# Fitting a helical minibinder to cingulin

An arginine, with its long and positively charged side chain, stood out among the leucines and methionine at the centre of a helical surface. That surface belonged to the target, a Streptococcus protein annotated as cingulin, or possibly one domain of it.

Target sequence: MKADKSEKERQALYEKILKVDQKEDEFMTMKRQYEISLANFATDFQYLTTRMEHLLYEHPQSSAALSRDLSETQYLNRQVKNYVDVQMDELGKLSRQTRKTMEEEREKLTKERNSLPWE

Starting binder, 69 residues: MLALLLKNNRGIARIFGALAKLMRRVQKDLDDEDLSPSQKKKKRKQLKEVEEYVEIYESKSDDDDDDDD

Backbone model:
């Protein structure tokens, strides 16, 4: 017997399970894009601050204003490191929570599908 | 996840803005000293590059500073 109610319901739940997997893949793709964005930011910022430090060192006249400018550059570099670390930590927490939720949904749908009657 | 990306873009724009402000001060502090026209042009190009980063990330995020008031 090829056409029964359980067959159509079983197929519909299978499709829902595939959609959960697809959403998880989409999330992991966006997570990677976010991580790459942070890495590129950190690299670009360090490149630009290194170039600025070279400009400061090329000027032989040292003054209180130039000393402050160098100190502020170093402070900004610390802020960038801290910012990236915080963002990566928050992303990790979101990723673990998202994957747990999707695992639970997948398991729920699988149990529902496996419980369908043969009638 | 979009909200997290938008928050990140705003944070990045703010940090590049602070760098651009600092670079403008550095150029003024070094202005009229021992710099050749070629060195001054190089410094202006570097500042323009940082300002471009600010614009890129600001266009990707909303500016909510006035909304907090």
């Amino acid at each position: 017997m090829k056409a029964d109610k359980s067959e159509k319901e079983r197929q519909a739940l299978y499709e829902k399970i595939l959609k959960v997997d697809q959403k998880e893949d989409e999330f992991m793709t966006m997570k990677r894009q976010y991580e790459i964005s942070l890495a590129n930011f950190a690299t670009d910022f360090q490149y630009l601050t290194t170039r600025m430090e070279h400009l400061l060192y090329e000027h032989p006249q040292s003054s209180a204003a130039l000393s402050r400018d160098l100190s502020e550059t170093q402070y900004l570099n610390r802020q960038v490191k801290n910012y990236v670390d915080v963002q990566m930590d928050e992303l990790g927490k979101l990723s673990r929570q998202t994957r747990k939720t999707m695992e639970e949904e997948r398991e729920k749908l699988t149990k529902e599908r496996n419980s369908l009657p043969w009638e | 996840m979009l909200a997290l990306l938008l928050k990140n873009n705003r944070g990045i724009a703010r940090i590049f803005g602070a760098l651009a402000k600092l670079m403008r001060r550095v150029q003024k502090d070094l202005d009229d000293e021992d710099l050749s026209p070629s060195q001054k042009k190089k410094k202006r190009k570097q500042l323009k590059e940082v300002e471009e980063y600010v614009e890129i990330y600001e266009s990707k995020s909303d500016d909510d500073d006035d909304d907090d008031d």

All structures and binding outcomes here came from computation, and none from experiment.

The binder's first helix ran along the target from Y34 and F41 to M52 and E72, while its second helix faced the target's D44, L48 and that arginine, R51. Each variant added mutations to the working design, the best binder so far, and was compared with it. Mutations always refer to the binder.

## 1. M1H/K7N

M1H/K7N versus the working design, in predicted binding: advantage to the working design. The binder's M1 had nestled against target M30, K31 and L91, while K7 only grazed target Y83. Histidine may have suited that largely greasy pocket less than flexible methionine, but the variant could not be placed reliably, so its contacts were unknown.

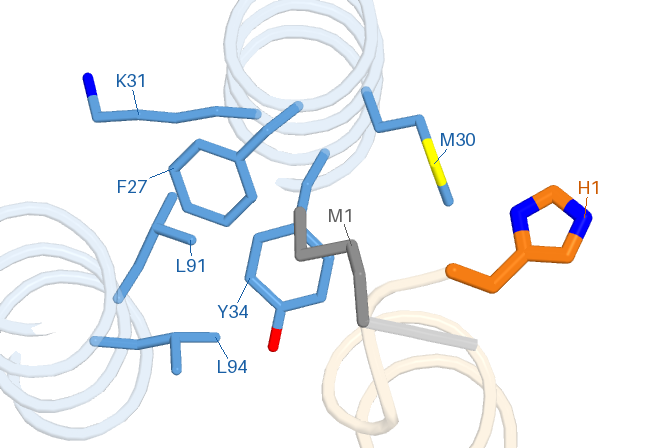
M1H overlaid on the earlier pose near target M30, K31 and L91, with the old side chain gray, the new one orange and target residues blue. Throughout, dashed lines are the polar contacts of just the one model drawn; the text goes by what most predictions agree on, which may be fewer bonds.

## 2. L22N/D29Y

L22N/D29Y rendered the binder far less potent in the prediction. Its L22 had lain against target M52, D69, E72 and T73, and D29 had sat near the like-charged target D69. No dependable pose emerged. Losing leucine's nonpolar bulk plausibly outweighed any relief from charge repulsion.

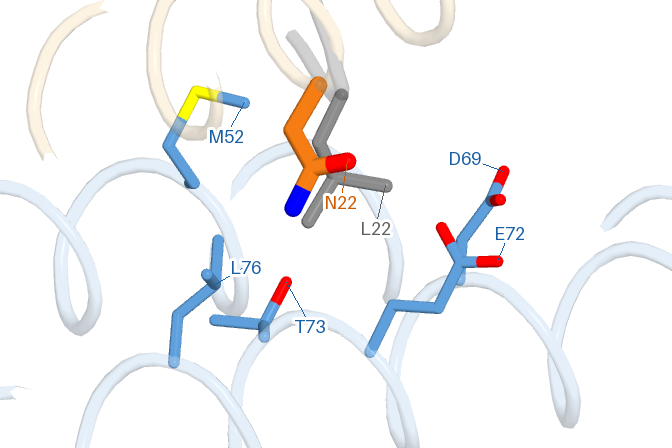
L22N beside target M52, D69, E72, T73 and L76.

## 3. L2Y/A18I

What L2Y/A18I did was reduce predicted binding. The binder's L2 and A18 had only brushed target M30 and L76, respectively. Both side chains grew, but with the new pose uncertain, the contacts offered no explanation.

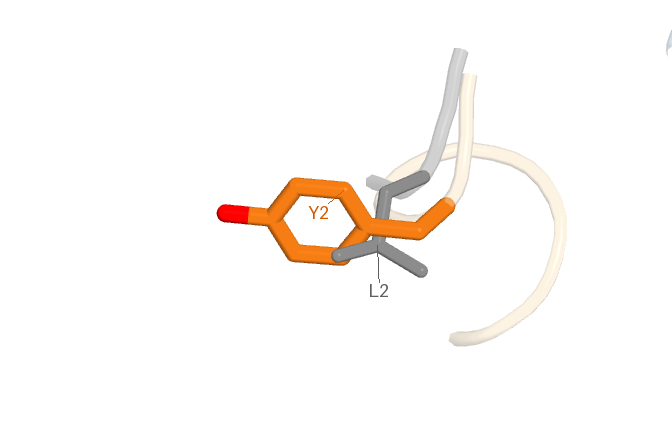
L2Y, with no target residue close enough to be drawn.

## 4. L22F/D29E

For L22F/D29E, computed binding was lower. Phenylalanine kept binder position 22 hydrophobic but set a rigid ring where leucine had met target M52, and glutamate retained the negative charge near target D69. Shape may have been the problem, although no trustworthy pose was available to check.

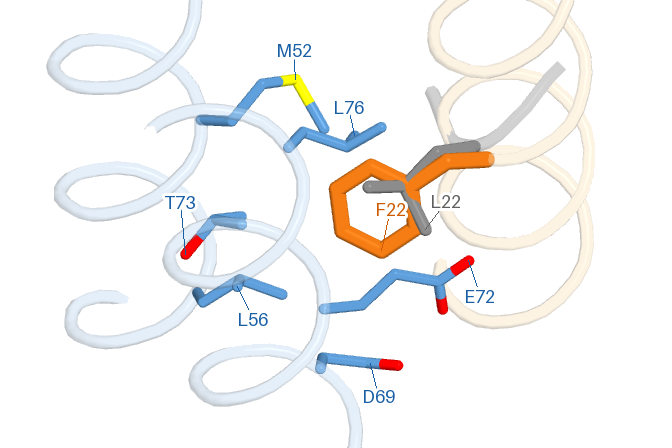
L22F among target M52, L56, D69, E72, T73 and L76.

## 5. L5G/L22K

According to the prediction, L5G/L22K bound worse than the working design, and its placement was unresolved. Glycine removed the side chain that had rested on target Y34, and it also tends to loosen helices. Lysine brought a charge near the target's acidic D69 and E72, but possibly at the cost of leucine's fit against M52.

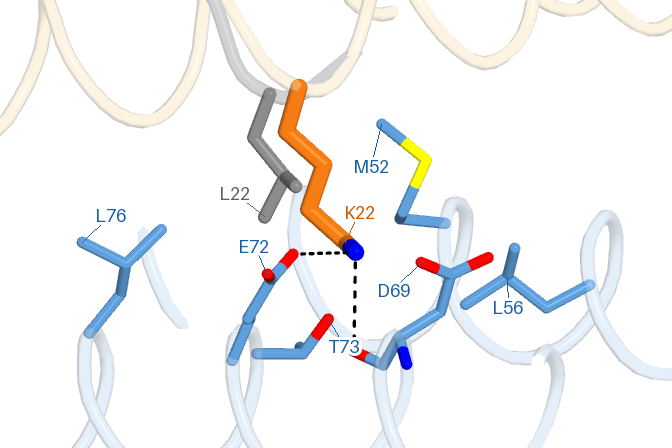
L22K near target M52, D69 and E72.

## 6. G11S/V26T

Between G11S/V26T and the working design, the predicted advantage lay with the working design. The binder's G11 had scarcely reached target Y83, and V26 had leaned on target D69. Each mutation added a hydroxyl, which is costly to bury without a partner, but the pose was too uncertain to show whether that happened.

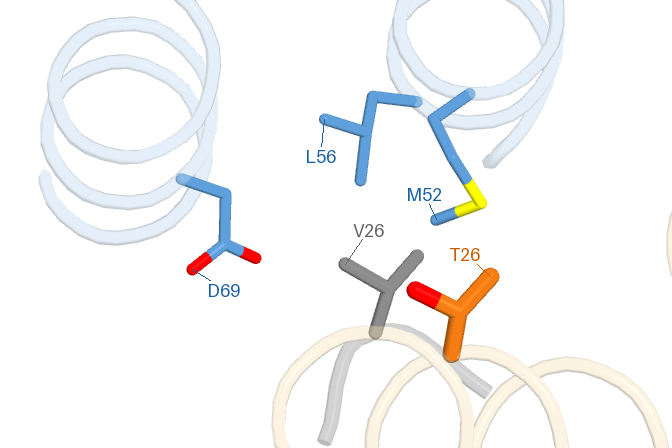
V26T beside target M52, L56 and D69.

## 7. L2A/E49Q

L2A/E49Q made the binder less potent in the model. Its L2 had been marginal to the interface, whereas E49 had formed a salt bridge with target R51. Glutamine has glutamate's shape without its charge, so losing that bridge was a reasonable suspect, though no clear pose confirmed it.

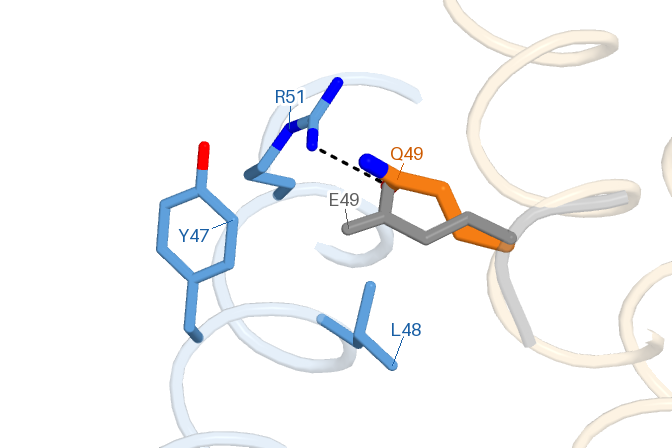
E49Q near target Y47, L48 and R51.

## 8. E33D/Q46E

The effect of E33D/Q46E was to reduce predicted binding. In the binder's loop, E33 had hardly touched target Q61, while Q46 in the second helix had rested on target R51. An acid beside an arginine might seem attractive, yet this variant found no convincing pose, leaving the cause open.

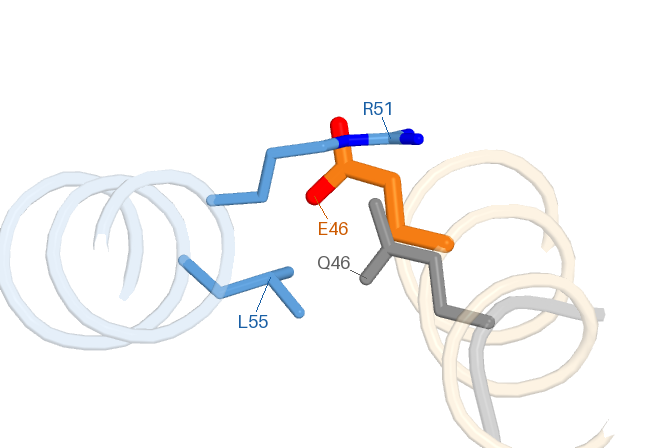
Q46E beside target R51 and L55.

## 9. L22Q/E49D

For L22Q/E49D, modelled binding was lower, with no settled pose. Glutamine put a polar amide where leucine had contacted target M52. Aspartate kept the charge that had paired with target R51, but on a shorter arm. Either change could have weakened an existing contact.

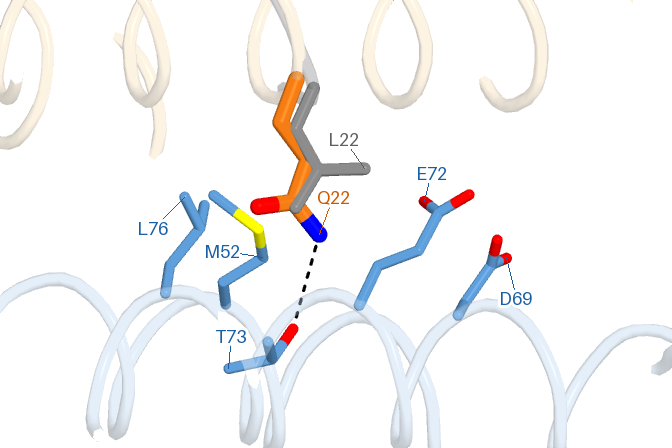
L22Q beside target M52, D69, E72, T73 and L76.

## 10. L5F/E49Y

L5F/E49Y was predicted to bind worse than the working design, which remained the starting binder. Rings replaced both the leucine on target Y34 and the glutamate paired with target R51. Tyrosine cannot form that salt bridge, and the doubtful pose gave no evidence of compensating aromatic contacts.

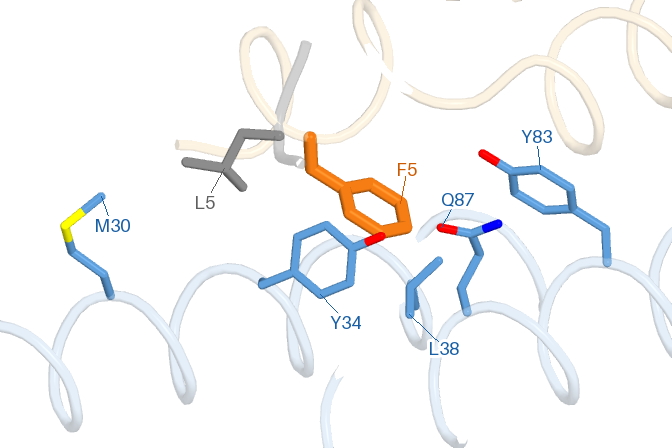
L5F overlaid on the earlier pose near target M30, Y34, L38 and Y83.

## 11. K42E/Q46L

K42E/Q46L versus the working design: a large predicted advantage to the variant. The binder's K42 had made no lasting contact, but E42 formed a salt bridge with target R51 and lay against target L55, which binder K43 no longer touched. Where Q46 had met only R51, L46 also reached target L48 and M52.

The pair appeared to serve both parts of the arginine's surroundings, with an acid for its charged tip and a leucine for the nonpolar patch at its base. Neither mutation was tested alone. Both entered the working design.

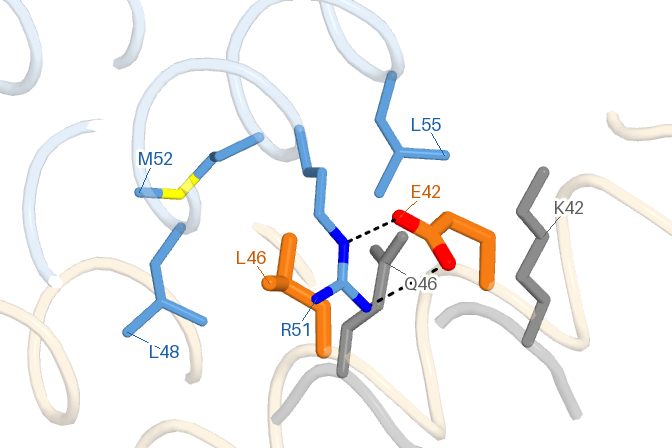
Q46L and K42E against target L48, R51, M52 and L55.

## 12. L4A/L22F

L4A/L22F rendered the binder much less potent, as computed. Alanine gave up L4's contact with target Y34, and F22 kept target M52 and E72 but lost T73. The binder's M1 also left target F27, Y34 and L91. New contacts, including binder L6 on target Y34, apparently did not compensate.

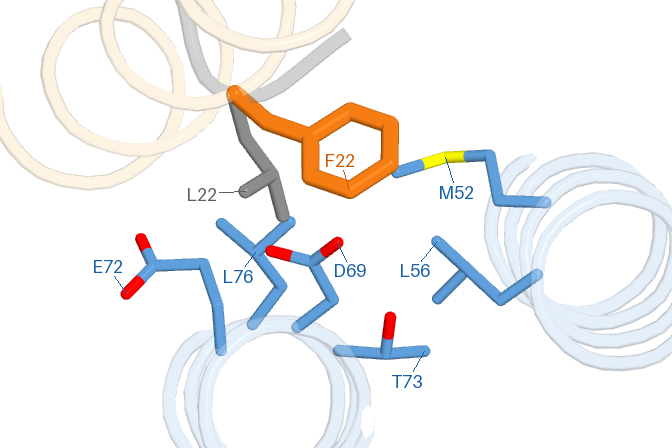
L22F near target M52, E72 and T73.

## 13. L4Q/I12V

What L4Q/I12V did was weaken predicted binding. The binder's Q4 did not hold target Y34 as leucine had, while the smaller V12 still touched target F41 and Y83. Binder M1 again lost target F27, Y34 and L91, suggesting that L4 helped seat this end of the helix.

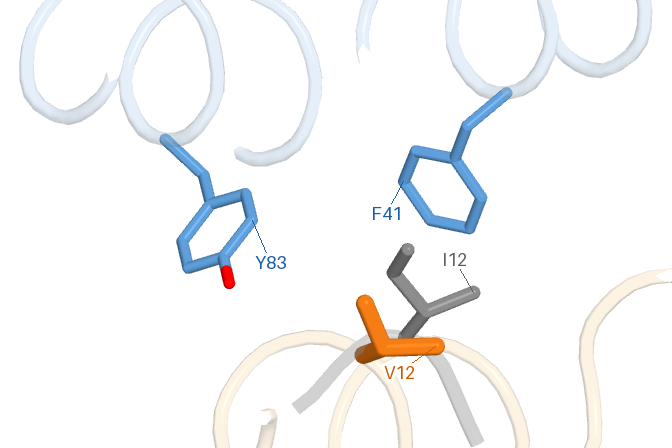
I12V beside target F41 and Y83.

## 14. L5M/L19V

For L5M/L19V, predicted binding was far lower. The binder's M5 preserved leucine's contacts with target M30 and Y34. Its L19, however, had spanned target F45, L48, T49, M52 and L76, and V19 reached only F45 and L76. The shorter valine probably left the hydrophobic centre underfilled, although it was not tested alone.

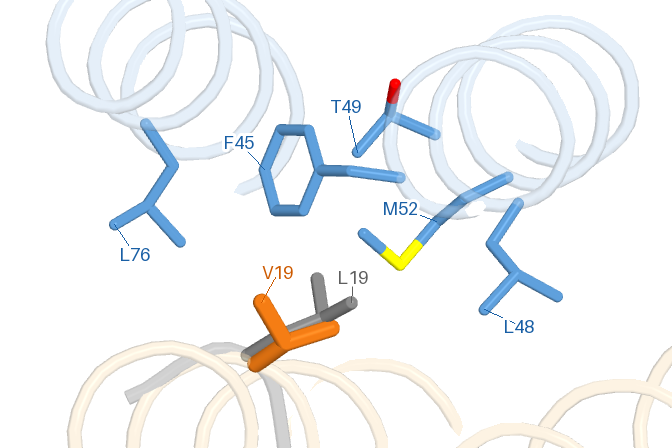
L19V among target F45, L48, T49, M52 and L76.

## 15. G11T/F16Y

According to the prediction, G11T/F16Y bound better than the working design. The binder's T11 settled against target Y83, which glycine had only skimmed, and Y16 retained phenylalanine's contacts with target F41, F45 and L48. Elsewhere, binder L4 left target Y34, and target Y83 lost its contact with binder I15 and its backbone hydrogen bond with binder N8.

Threonine's methyl group may have supplied packing that glycine, and the serine of variant 6, could not, but the credit belonged to the pair. Both mutations were carried forward.

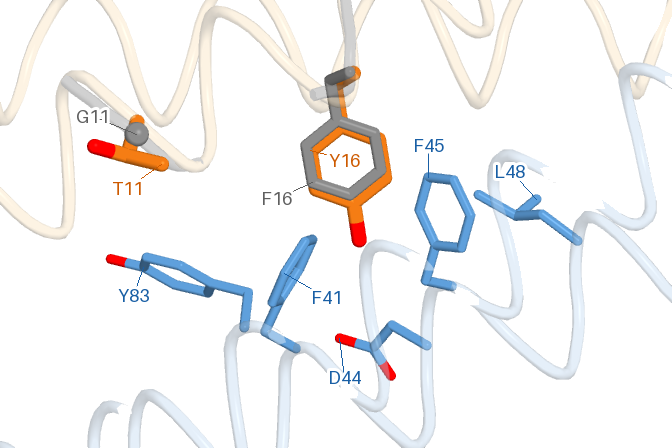
F16Y and G11T near target F41, D44, F45, L48 and Y83.

## 16. N8L/D34G

N8L/D34G versus the working design, in predicted binding: roughly a tie. The binder's N8 had touched target Y34 and hydrogen-bonded to S37 and Y83, whereas L8 lay against Y34, L38 and Y83. Added nonpolar contact may have offset the lost bonds. In the binder's loop, glycine gave up D34's contact with target H59 and only grazed P60. The working design stayed unchanged.

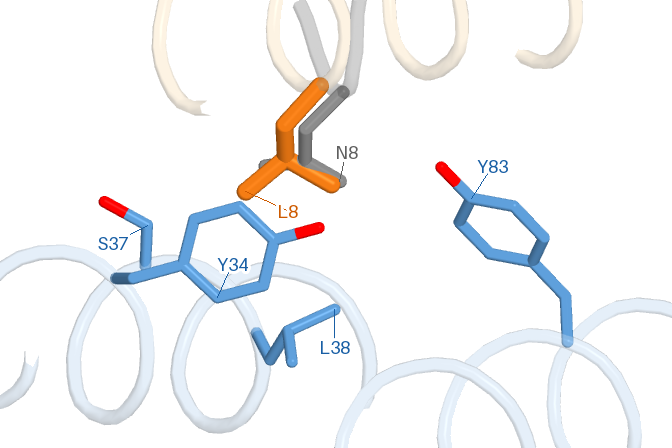
N8L among target Y34, S37, L38 and Y83.

## 17. I12M/L35F

I12M/L35F left the binder far less potent in the prediction. Its M12 kept target F41 and added Y83, while F35 pressed on target H59, which leucine had barely reached. But the pose shifted: binder N8 lost its contact with target Y34 and its hydrogen bond to Y83, and binder I15 left target F41. The local gains seemed to come at the expense of overall fit.

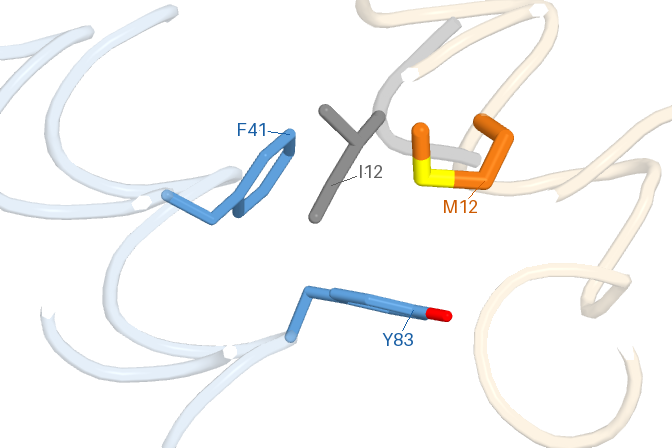
I12M near target F41 and Y83, with the old binder overlaid on the new pose.

## 18. L4W/L46R

What L4W/L46R did was sharply reduce computed binding. Unlike the by now peripheral L4, the binder's W4 covered target Y34, E90, L91 and L94 and hydrogen-bonded to Q87. Its R46 touched target L55 and formed a salt bridge with E58, but abandoned L46's contacts with L48, R51 and M52. Leaving that patch was the likelier cost, consistent with the predicted loss when glutamate occupied this position in variant 8.

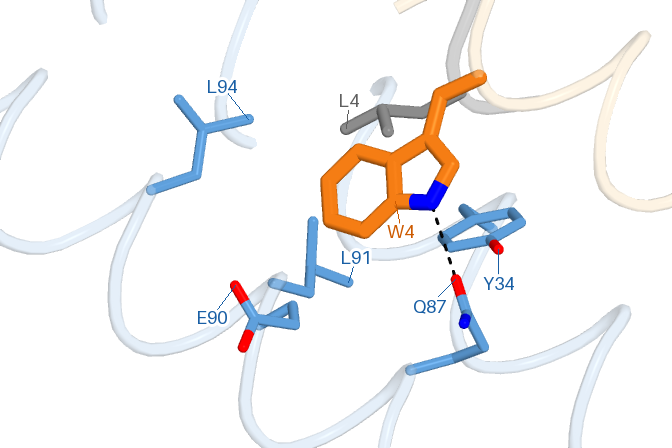
L4W beside target Y34, Q87, E90, L91 and L94.

## 19. L22I/Q39K

For L22I/Q39K, modelled binding was much lower. The binder's I22 kept target M52 and E72 but exchanged D69 and T73 for L76, and binder L19 lost target L48. Binder K39 replaced glutamine's hydrogen bond to target E58 with a salt bridge and touched H59, while binder E42 came close to the like-charged E58. Altered packing or that repulsion could have been responsible.

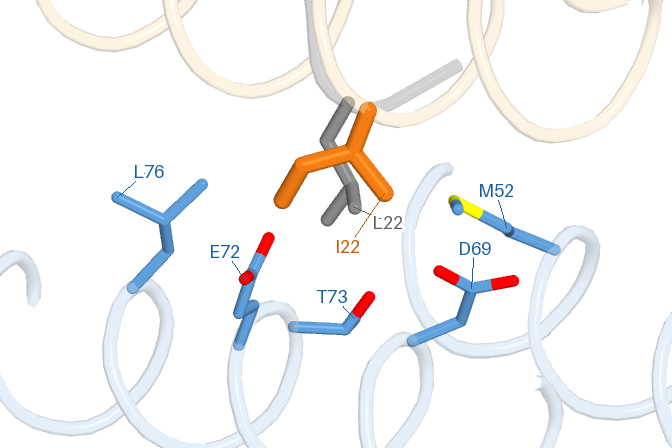
L22I beside target M52, D69, E72, T73 and L76.

## What the target wanted

The best design was variant 15, carrying G11T/F16Y/K42E/Q46L. It had a confidently modelled interface and was predicted to bind far better than the starting binder.

Final binder: MLALLLKNNRTIARIYGALAKLMRRVQKDLDDEDLSPSQKKEKRKLLKEVEEYVEIYESKSDDDDDDDD

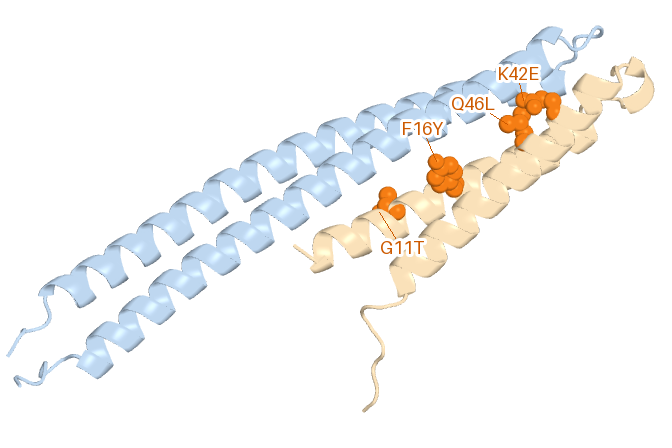
The final complex, with the target pale blue, the binder pale orange and side chains that differ from the start shown as orange spheres.

Because mutations came in pairs, preferences at single positions remained inferences. The predictions favored a continuous hydrophobic face on the binder's first helix: M1 and L5 around target M30 and Y34, I12, I15 and aromatic Y16 over the target's F41 and F45 region, and leucines at 19 and 22 continuing toward target L76 and M52. Threonine suited binder position 11 beside target Y83, while position 8 appeared to accept either asparagine or leucine. On the second helix, the predictions favored leucine at 46 against target L48, R51 and M52, flanked by glutamates at 42 and 49 that paired with R51.

They argued against shortening the binder's L19, placing a charge at 46, or changing E49. Every variant that replaced L22, even with isoleucine, was predicted to bind worse, and new rings or salt bridges brought no predicted benefit when they came with the loss of this central packing.